The starting design was a 121-residue nanobody, modelled against the helices of a bacterial four helix bundle protein.

Target sequence: MKNELSDRLLKLAVEIIIYLRTIKNSEESKIIKYQLIKSATSSGANYEEAQGAPSKTDFSNKVRIALKEMRESNYWLKVIKEAKIDNQPILEKLLNESEELKRILGKIASKTRKGS

Starting nanobody: QWQLVESGGGLVQAGGSLRLSCTASGFTFSKLLMGWYRQTAGNEREWVAFITSLGRSVYADSVEGRFTISRDNAKNTVYLQMNSLKPEDTAVYYCAALDIIIEDETFELYWGQGTPVTVSS

Structure prediction before any mutation:
């Protein structure tokens, strides 16, 4: 069975890279671009590494990092919208997908929590 | 000093197949997100496919089902197998590598020189 969540995380990171290349550079947009690309690629990478984790503790830790990074990615997309840096229709698609992936990672992290 | 070298381009009949290769040096290849873009005259480069360090791949809608990206970390090489080629696949194909430079808080999308592919009808 294909790992649908890993595929979605990868696709979101790729779409973000493509999207950010369309945004004009400025002092503020350069900072946002770097932070967003870093967090989006890190979210997917950590979840992908979780699939090969040698223990349940390592899996849970990697998923929590992936969740933290997705929350940050969703935040920076909101900054692009709220600061009116861009208003292309693709921004809403990316916001919606990042919000959904954040919820999914949150449910996984909750299910793997120890001592809760 | 880094290098990305594409090969395998050429002229092929519609419905045919072609396999592109890209060999990387000067990177920690096993940690890179690798991919392919393509460019037609007068247009910006269009994303085609990416493959993660662990071999998970994603494709543009226009090529999904026809193209397959793969990697061989032992050879520092990424491949693009292109099947069922159409005239609209005619382009210069570029190998791409994404690296995040933590020390400078930047990211870099590195490009090869390109390998031309022509699909005749």
């Amino acid at each position: 069975m294909k790992n649908e969540l890993s595929d979605r995380l990868l696709k979101l990171a790729v779409e973000i890279i493509i999207y950010l290349r369309t945004i004009k550079n400025s002092e503020e947009s350069k900072i946002i671009k770097y932070q967003l690309i870093k967090s989006a690629t890190s979210s997917g990478a950590n979840y992908e590494e979780a699939q090969g984790a040698p223990s349940k503790t390592d899996f849970s830790n990697k998923v929590r990092i992936a969740l933290k990074e997705m929350r940050e990615s969703n935040y920076w997309l909101k900054v692009i919208k709220e600061a009116k840096i861009d208003n292309q229709p693709i921004l809403e698609k990316l916001l919606n997908e990042s919000e959904e992936l954040k919820r999914i990672l949150g449910k996984i992290a909750s299910k793997t929590r120890k001592g809760s | 000093q880094w290098q990305l070298v594409e090969s395998g381009g050429g002229l092929v009949q519609a419905g045919g197949s072609l396999r592109l290769s890209c060999t990387a040096s000067g990177f920690t290849f096993s940690k890179l997100l690798m991919g392919w873009y393509r460019q037609t005259a007068g247009n910006e480069r269009e994303w085609v496919a990416f493959i993660t360090s662990l071999g998970r791949s994603v494709y543009a809608d226009s090529v999904e089902g026809r193209f397959t990206i793969s990697r061989d970390n032992a050879k520092n090489t990424v491949y693009l197998q292109m099947n069922s080629l159409k005239p609209e696949d005619t382009a210069v194909y570029y190998c791409a590598a994404l690296d995040i430079i933590i020390e400078d808080e930047t990211f870099e999308l590195y490009w090869g020189q390109g390998t031309p592919v022509t699909v005749s009808s």

Residues are numbered sequentially along each chain, not by an antibody scheme. The binder's CDR2 lay along one helix, with F50 on target V14, T52 and V58 around target L10, and R56 in a salt bridge with target D7. From CDR3, L98 and L109 met target I17 and R21, while E105 and F107 reached target Y34 and I37. The framework added W47 against target V14 and I18, and W111 against target R21.

All structures were computed, as was every verdict on whether a mutation helped, hurt or left binding alone; nothing was measured. Each variant was compared with its parent, the best design up to that point.

## Variant 1: T52S/I100V

Predicted affinity rose with T52S/I100V, and this variant became the parent. In CDR2, serine kept threonine's contact with target L10 and added a hydrogen bond to target E48. In CDR3, I100 had only grazed the target, and valine made no consistent contact. The hydrogen bond may have helped, but neither mutation was tried alone.

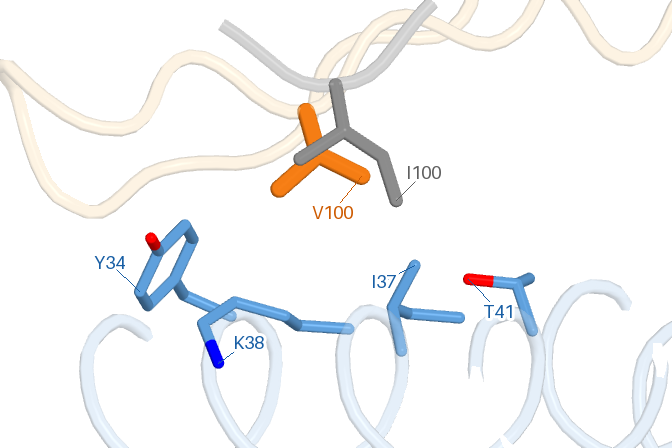
I100V beside target Y34, I37, K38 and T41, with the old side chain gray, the new one orange and target residues blue. Dashes in these pictures mark polar contacts in a single prediction; the description keeps to bonds found in a majority of the models.

## Variant 2: I101N/D104T

The CDR3 pair I101N/D104T gave a better predicted binder and was carried forward. Neither original residue had engaged the target steadily; afterwards, N101 brushed target Y34 and T104 remained uninvolved. These contacts did not explain the gain.

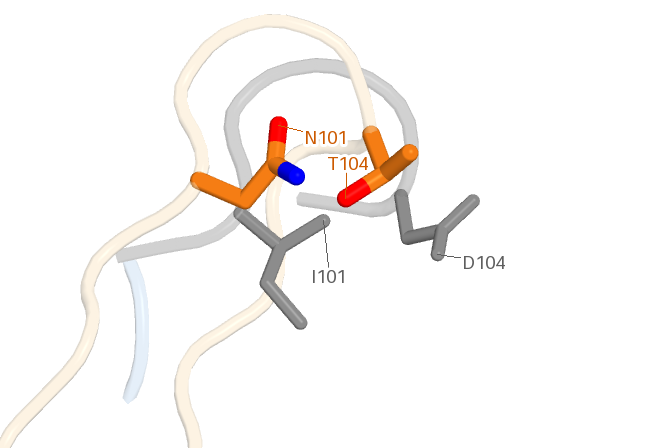
I101N/D104T, with no target residue near enough to draw.

## Variant 3: F50V

F50V, in CDR2, raised predicted affinity and was kept. Valine rested on target V14 as phenylalanine had, and binder V58 gained a contact with target D7. A smaller hydrophobic side chain may have let the loop settle better against the helix.

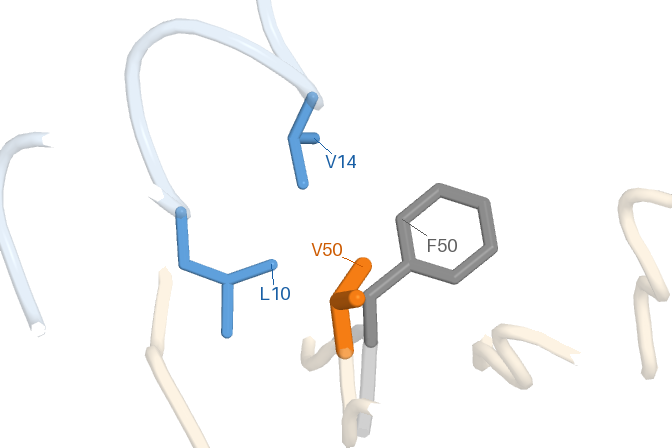
F50V with target L10 and V14.

## Variant 4: F107L

With F107L, predicted affinity fell sharply. The parent's CDR3 ring had lain against target K33, Y34 and I37, a patch that may favor a broad aromatic face. The variant could not be placed reliably on the target, so leucine's contacts were unknown.

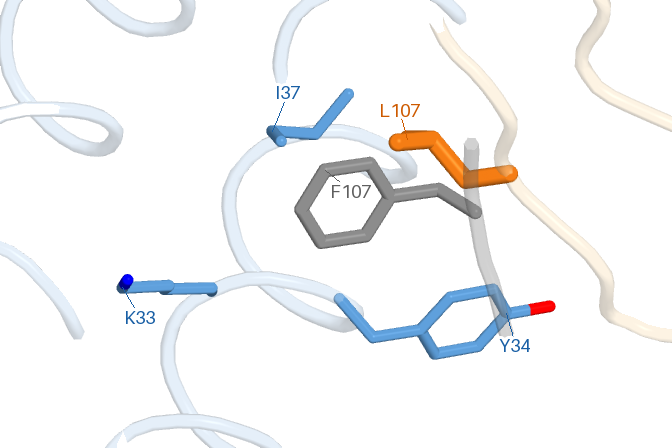
F107L with target K33, Y34 and I37.

## Variant 5: E105P

E105P made a much poorer predicted binder. Glutamate in CDR3 had leaned on target Y34, whereas proline met target K38. Elsewhere, binder R56 lost a salt bridge to target E48, and binder L98 left target I17. Proline restricts the backbone, so a reshaped loop may have shifted the whole interface.

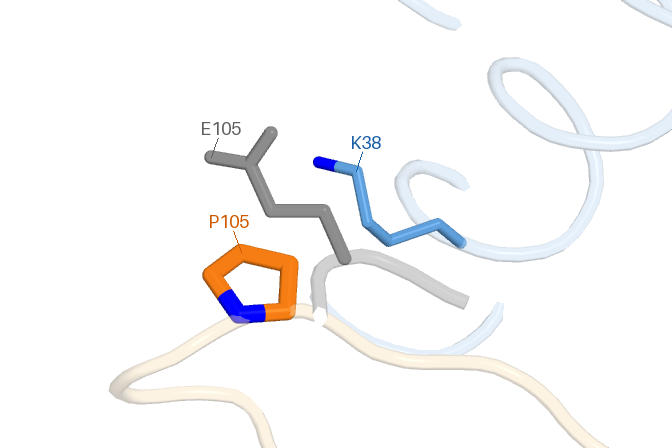
E105P near target K38, with the old binder laid onto the new pose.

## Variant 6: R56K/L98I

A large drop in predicted affinity followed R56K/L98I. Arginine had formed salt bridges with both target D7 and E48, but lysine kept only the first. At binder position 98, isoleucine held target I17 but lost target I37. Arginine's wide charged group may span two acids better, although either mutation could have caused the drop.

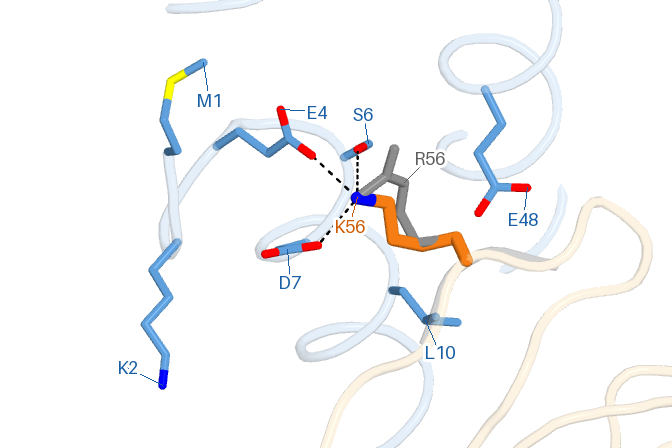
R56K among target residues including S6, D7, L10 and E48.

## Variant 7: V58I

V58I lowered predicted affinity steeply. Valine in CDR2 had fitted against target D7, L10 and K11; isoleucine lost the D7 contact, and binder W47 parted from target K11. The site apparently had little room for an extra carbon.

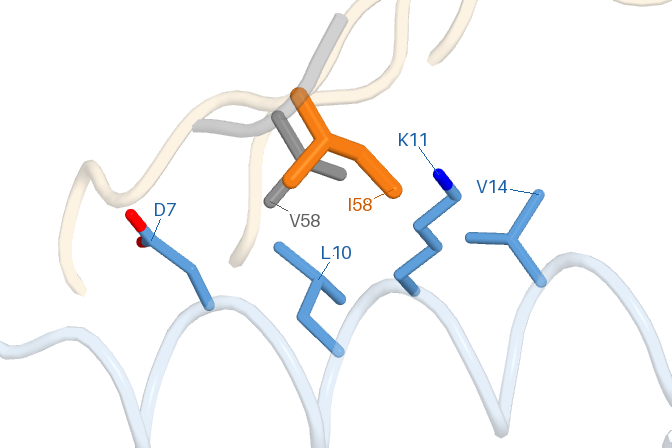
V58I with target D7, L10, K11 and V14.

## Variant 8: Y59D

Predicted affinity was essentially unchanged by Y59D, and the parent stayed. Both side chains at this CDR2 position only skimmed target K11. Binder D61 gained a salt bridge to that lysine, with no evident net benefit.

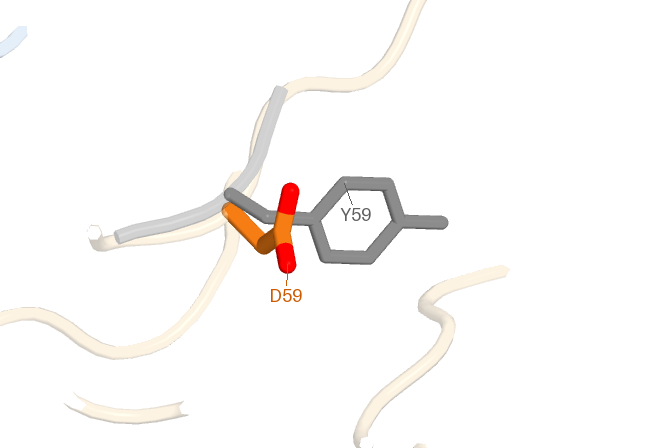
Y59D, with no target residue close enough to show.

## Variant 9: L109E

L109E produced a better predicted binder, which became the new parent. Leucine in CDR3 had simply rested against target R21; glutamate preserved that contact and added a salt bridge. The binder's framework Y37 also gained packing and a hydrogen bond there. Giving the arginine's positive charge a partner probably accounted for the improvement.

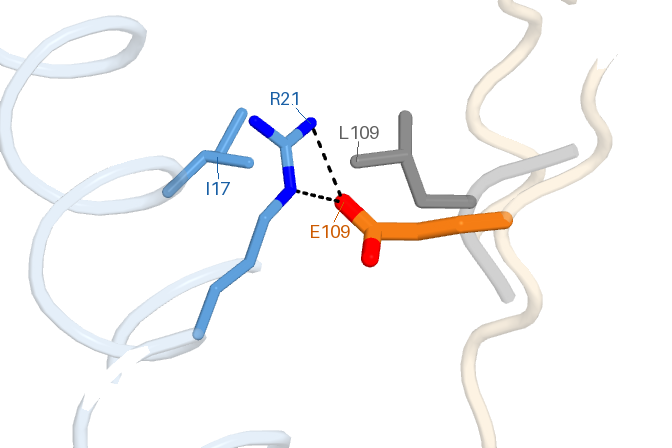
L109E with target I17 and R21.

## Variant 10: V58H

V58H was a far poorer predicted binder than its parent. Like isoleucine, histidine retained target L10 and K11 but lost D7. Binder S52 and L54 also lost their packing against target L10 and A45, respectively, again suggesting that extra bulk displaced CDR2.

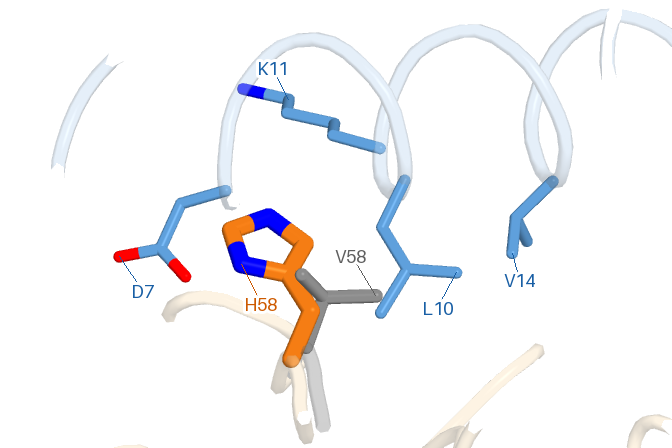
V58H with target D7, L10, K11 and V14.

## Variant 11: S57T

Predicted affinity fell with S57T. Serine and threonine at this CDR2 position both made only glancing contact with target D7 and L10, so the contacts left the loss unexplained.

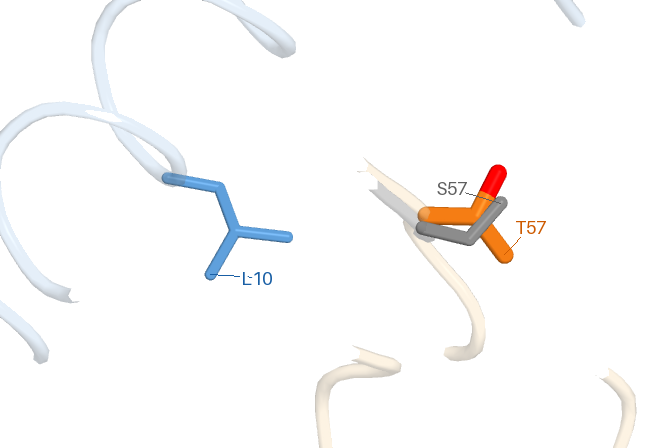
S57T beside target L10.

## Variant 12: R56E/E105S

R56E/E105S cut predicted affinity severely, and no dependable pose emerged. In the parent, R56 had paired with target D7 and E48, and E105 had touched target Y34. A glutamate between two acids would be expected to repel them, but its effect could not be separated from that of E105S.

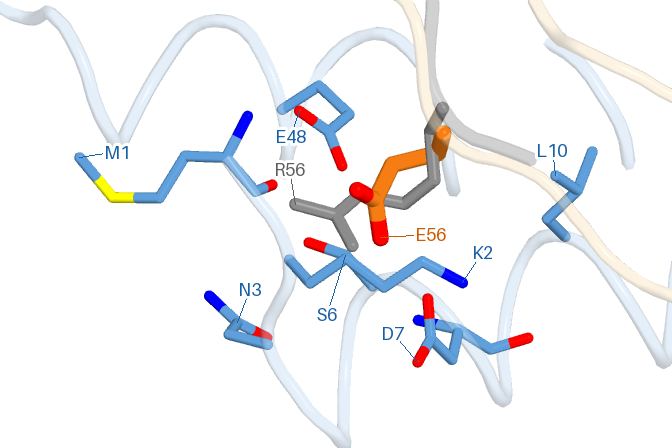
R56E among target residues including S6, D7, L10 and E48.

## Variant 13: E105D/F107R

E105D/F107R yielded a much poorer predicted binder. Aspartate made a salt bridge with target K38 and a backbone hydrogen bond with target Y34. Arginine left phenylalanine's patch for target K38, hydrogen bonding to target T41 and S42. These polar gains seemingly failed to offset the lost aromatic packing and other losses, including the bridge from binder R56 to target E48.

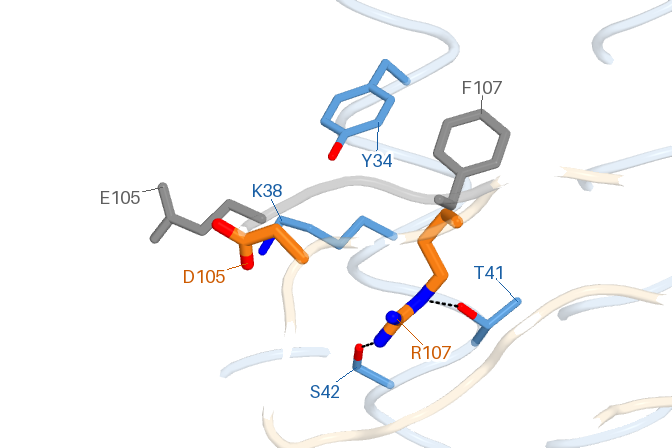
E105D/F107R with target Y34, K38, T41 and S42, the old binder laid onto the new pose.

## Variant 14: S57Y/F107L

Combining two mutations as S57Y/F107L sent predicted affinity far down. Tyrosine reached target K2, which serine had not, and leucine this time touched the same residues as phenylalanine. However, binder Y37 lost its hydrogen bond to target R21, and binder R56 its bridge to target E48. Given its earlier showing alone, F107L may have been enough to cause the fall.

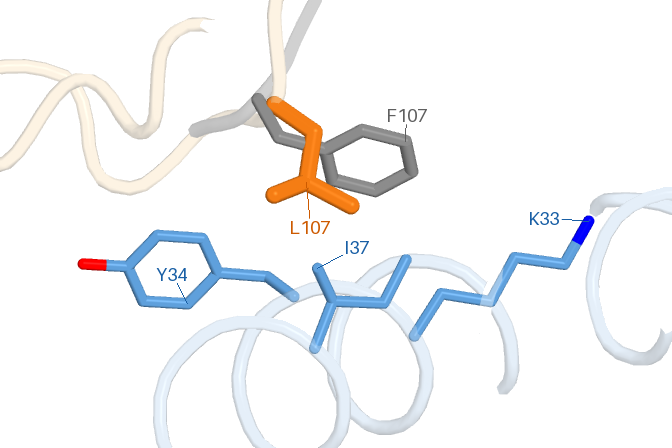
F107L against target K33, Y34 and I37.

## Variant 15: L54R/F107W

Predicted affinity declined with L54R/F107W. In CDR2, arginine traded leucine's packing against target A45 and E48 for a salt bridge to target E49. Tryptophan kept phenylalanine's partners, target K33, Y34 and I37. Either the lost leucine packing or the larger ring could have been responsible.

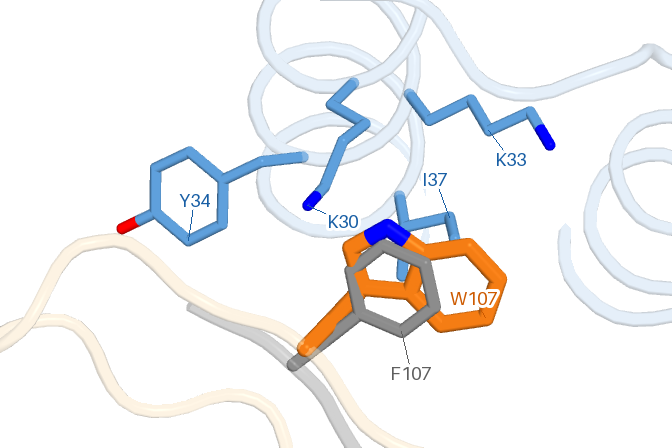
F107W with target K30, K33, Y34 and I37.

## Variant 16: E105L

E105L brought a steep fall in predicted affinity. Glutamate had packed against target Y34, but the leucine variant gave no trustworthy pose to compare. A hydrophobic side chain alone was apparently not enough at this position.

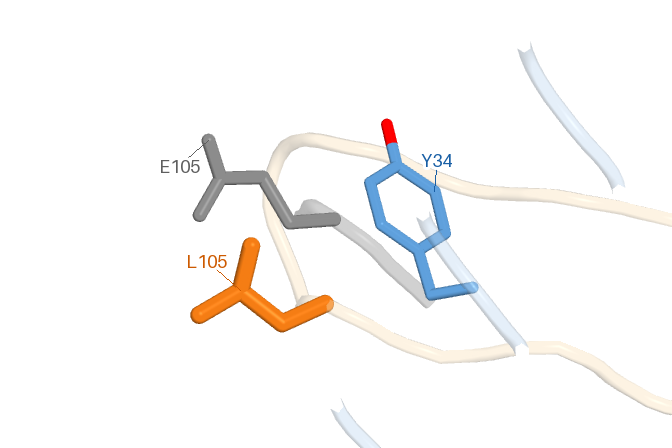
E105L near target Y34, with the variant laid onto the earlier design's pose.

## Variant 17: L54D/T106V

The L54D/T106V variant was a far poorer predicted binder, and its placement was uncertain. Binder L54 had covered target A45 and E48, while T106 in CDR3 had scarcely reached target Y34. Putting aspartate near the target's acidic E48 and E49 was a plausible cause, though not one tested alone.

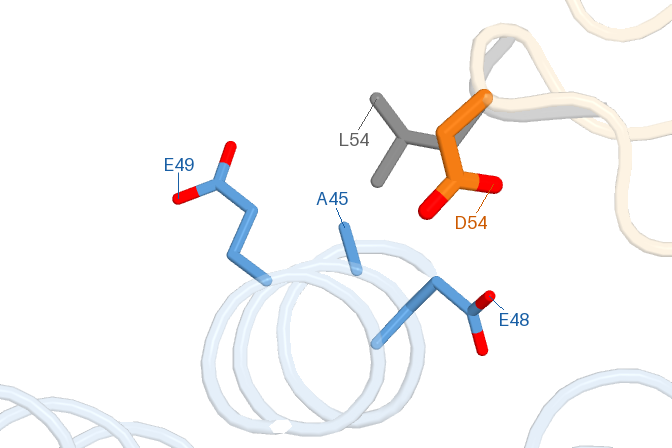
L54D with target A45, E48 and E49, the variant laid onto the earlier design's pose.

## Variant 18: S57Y/N101V

S57Y/N101V reduced predicted affinity. Before and after, binder position 57 only grazed target D7 and L10, and position 101 only grazed target Y34. The contacts offered no reason for the decline.

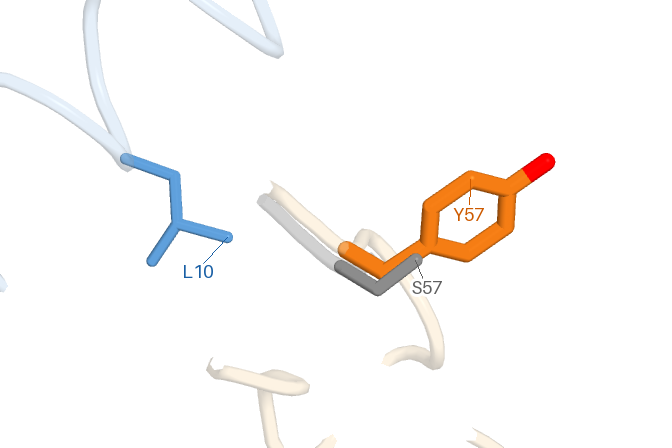
S57Y beside target L10.

## Variant 19: R56G/S57M

R56G/S57M resulted in a poorer predicted binder. Glycine gave up arginine's packing and its salt bridges to target D7 and E48, while methionine, like serine, made only faint contact. Losing those bridges was the likelier cause, although binder S52 regained a hydrogen bond to target E48.

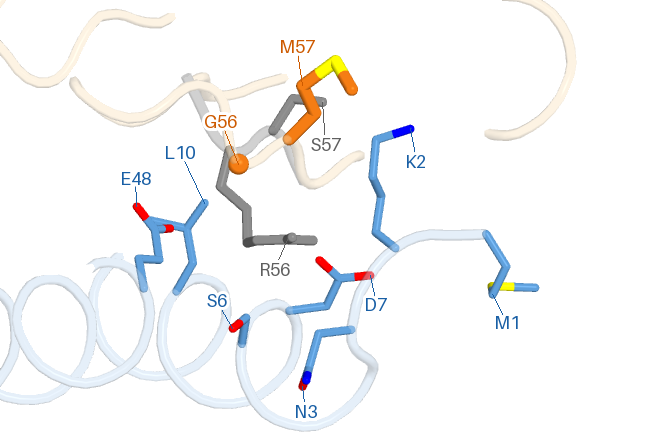
R56G/S57M among target residues including K2, D7, L10 and E48.

## The resulting design

The best design overall was variant 9, carrying F50V/T52S/I100V/I101N/D104T/L109E. Its predicted affinity was far above that of the start, and its interface was modelled with confidence.

Final sequence: QWQLVESGGGLVQAGGSLRLSCTASGFTFSKLLMGWYRQTAGNEREWVAVISSLGRSVYADSVEGRFTISRDNAKNTVYLQMNSLKPEDTAVYYCAALDVNIETETFEEYWGQGTPVTVSS

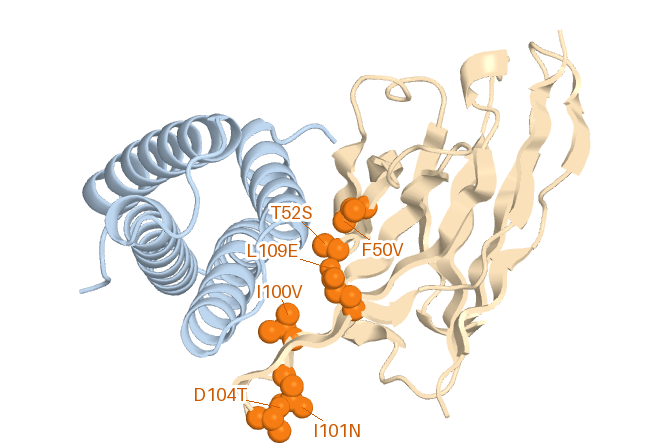
The whole final complex, with the target pale blue, the binder pale orange and side chains that differ from the start as orange spheres.

## What the predictions favored

Along the target helix bearing L10 and V14, the predictions favored compact CDR2 side chains: valine at binder positions 50 and 58, and serine at 52, though that arrived in a pair. The target's acidic D7 and E48 were best served by binder R56, with binder L54 resting on target A45. Replacements at 54 and 56 all fared poorly, but always alongside a second mutation.

In CDR3, the preferred residues were phenylalanine at 107 against target K33, Y34 and I37, and glutamate at 105 beside target Y34. Glutamate at binder position 109 complemented target R21, supported by framework Y37 and W111. Binder W47 and L98 supplied hydrophobic cover for target V14, I17 and I18.

The changes to avoid, on these predictions, were added bulk at binder positions 57 and 58, loss of the aromatic ring at 107, proline or leucine at 105, and probably negative charge at 54 or 56, next to the target's own acids.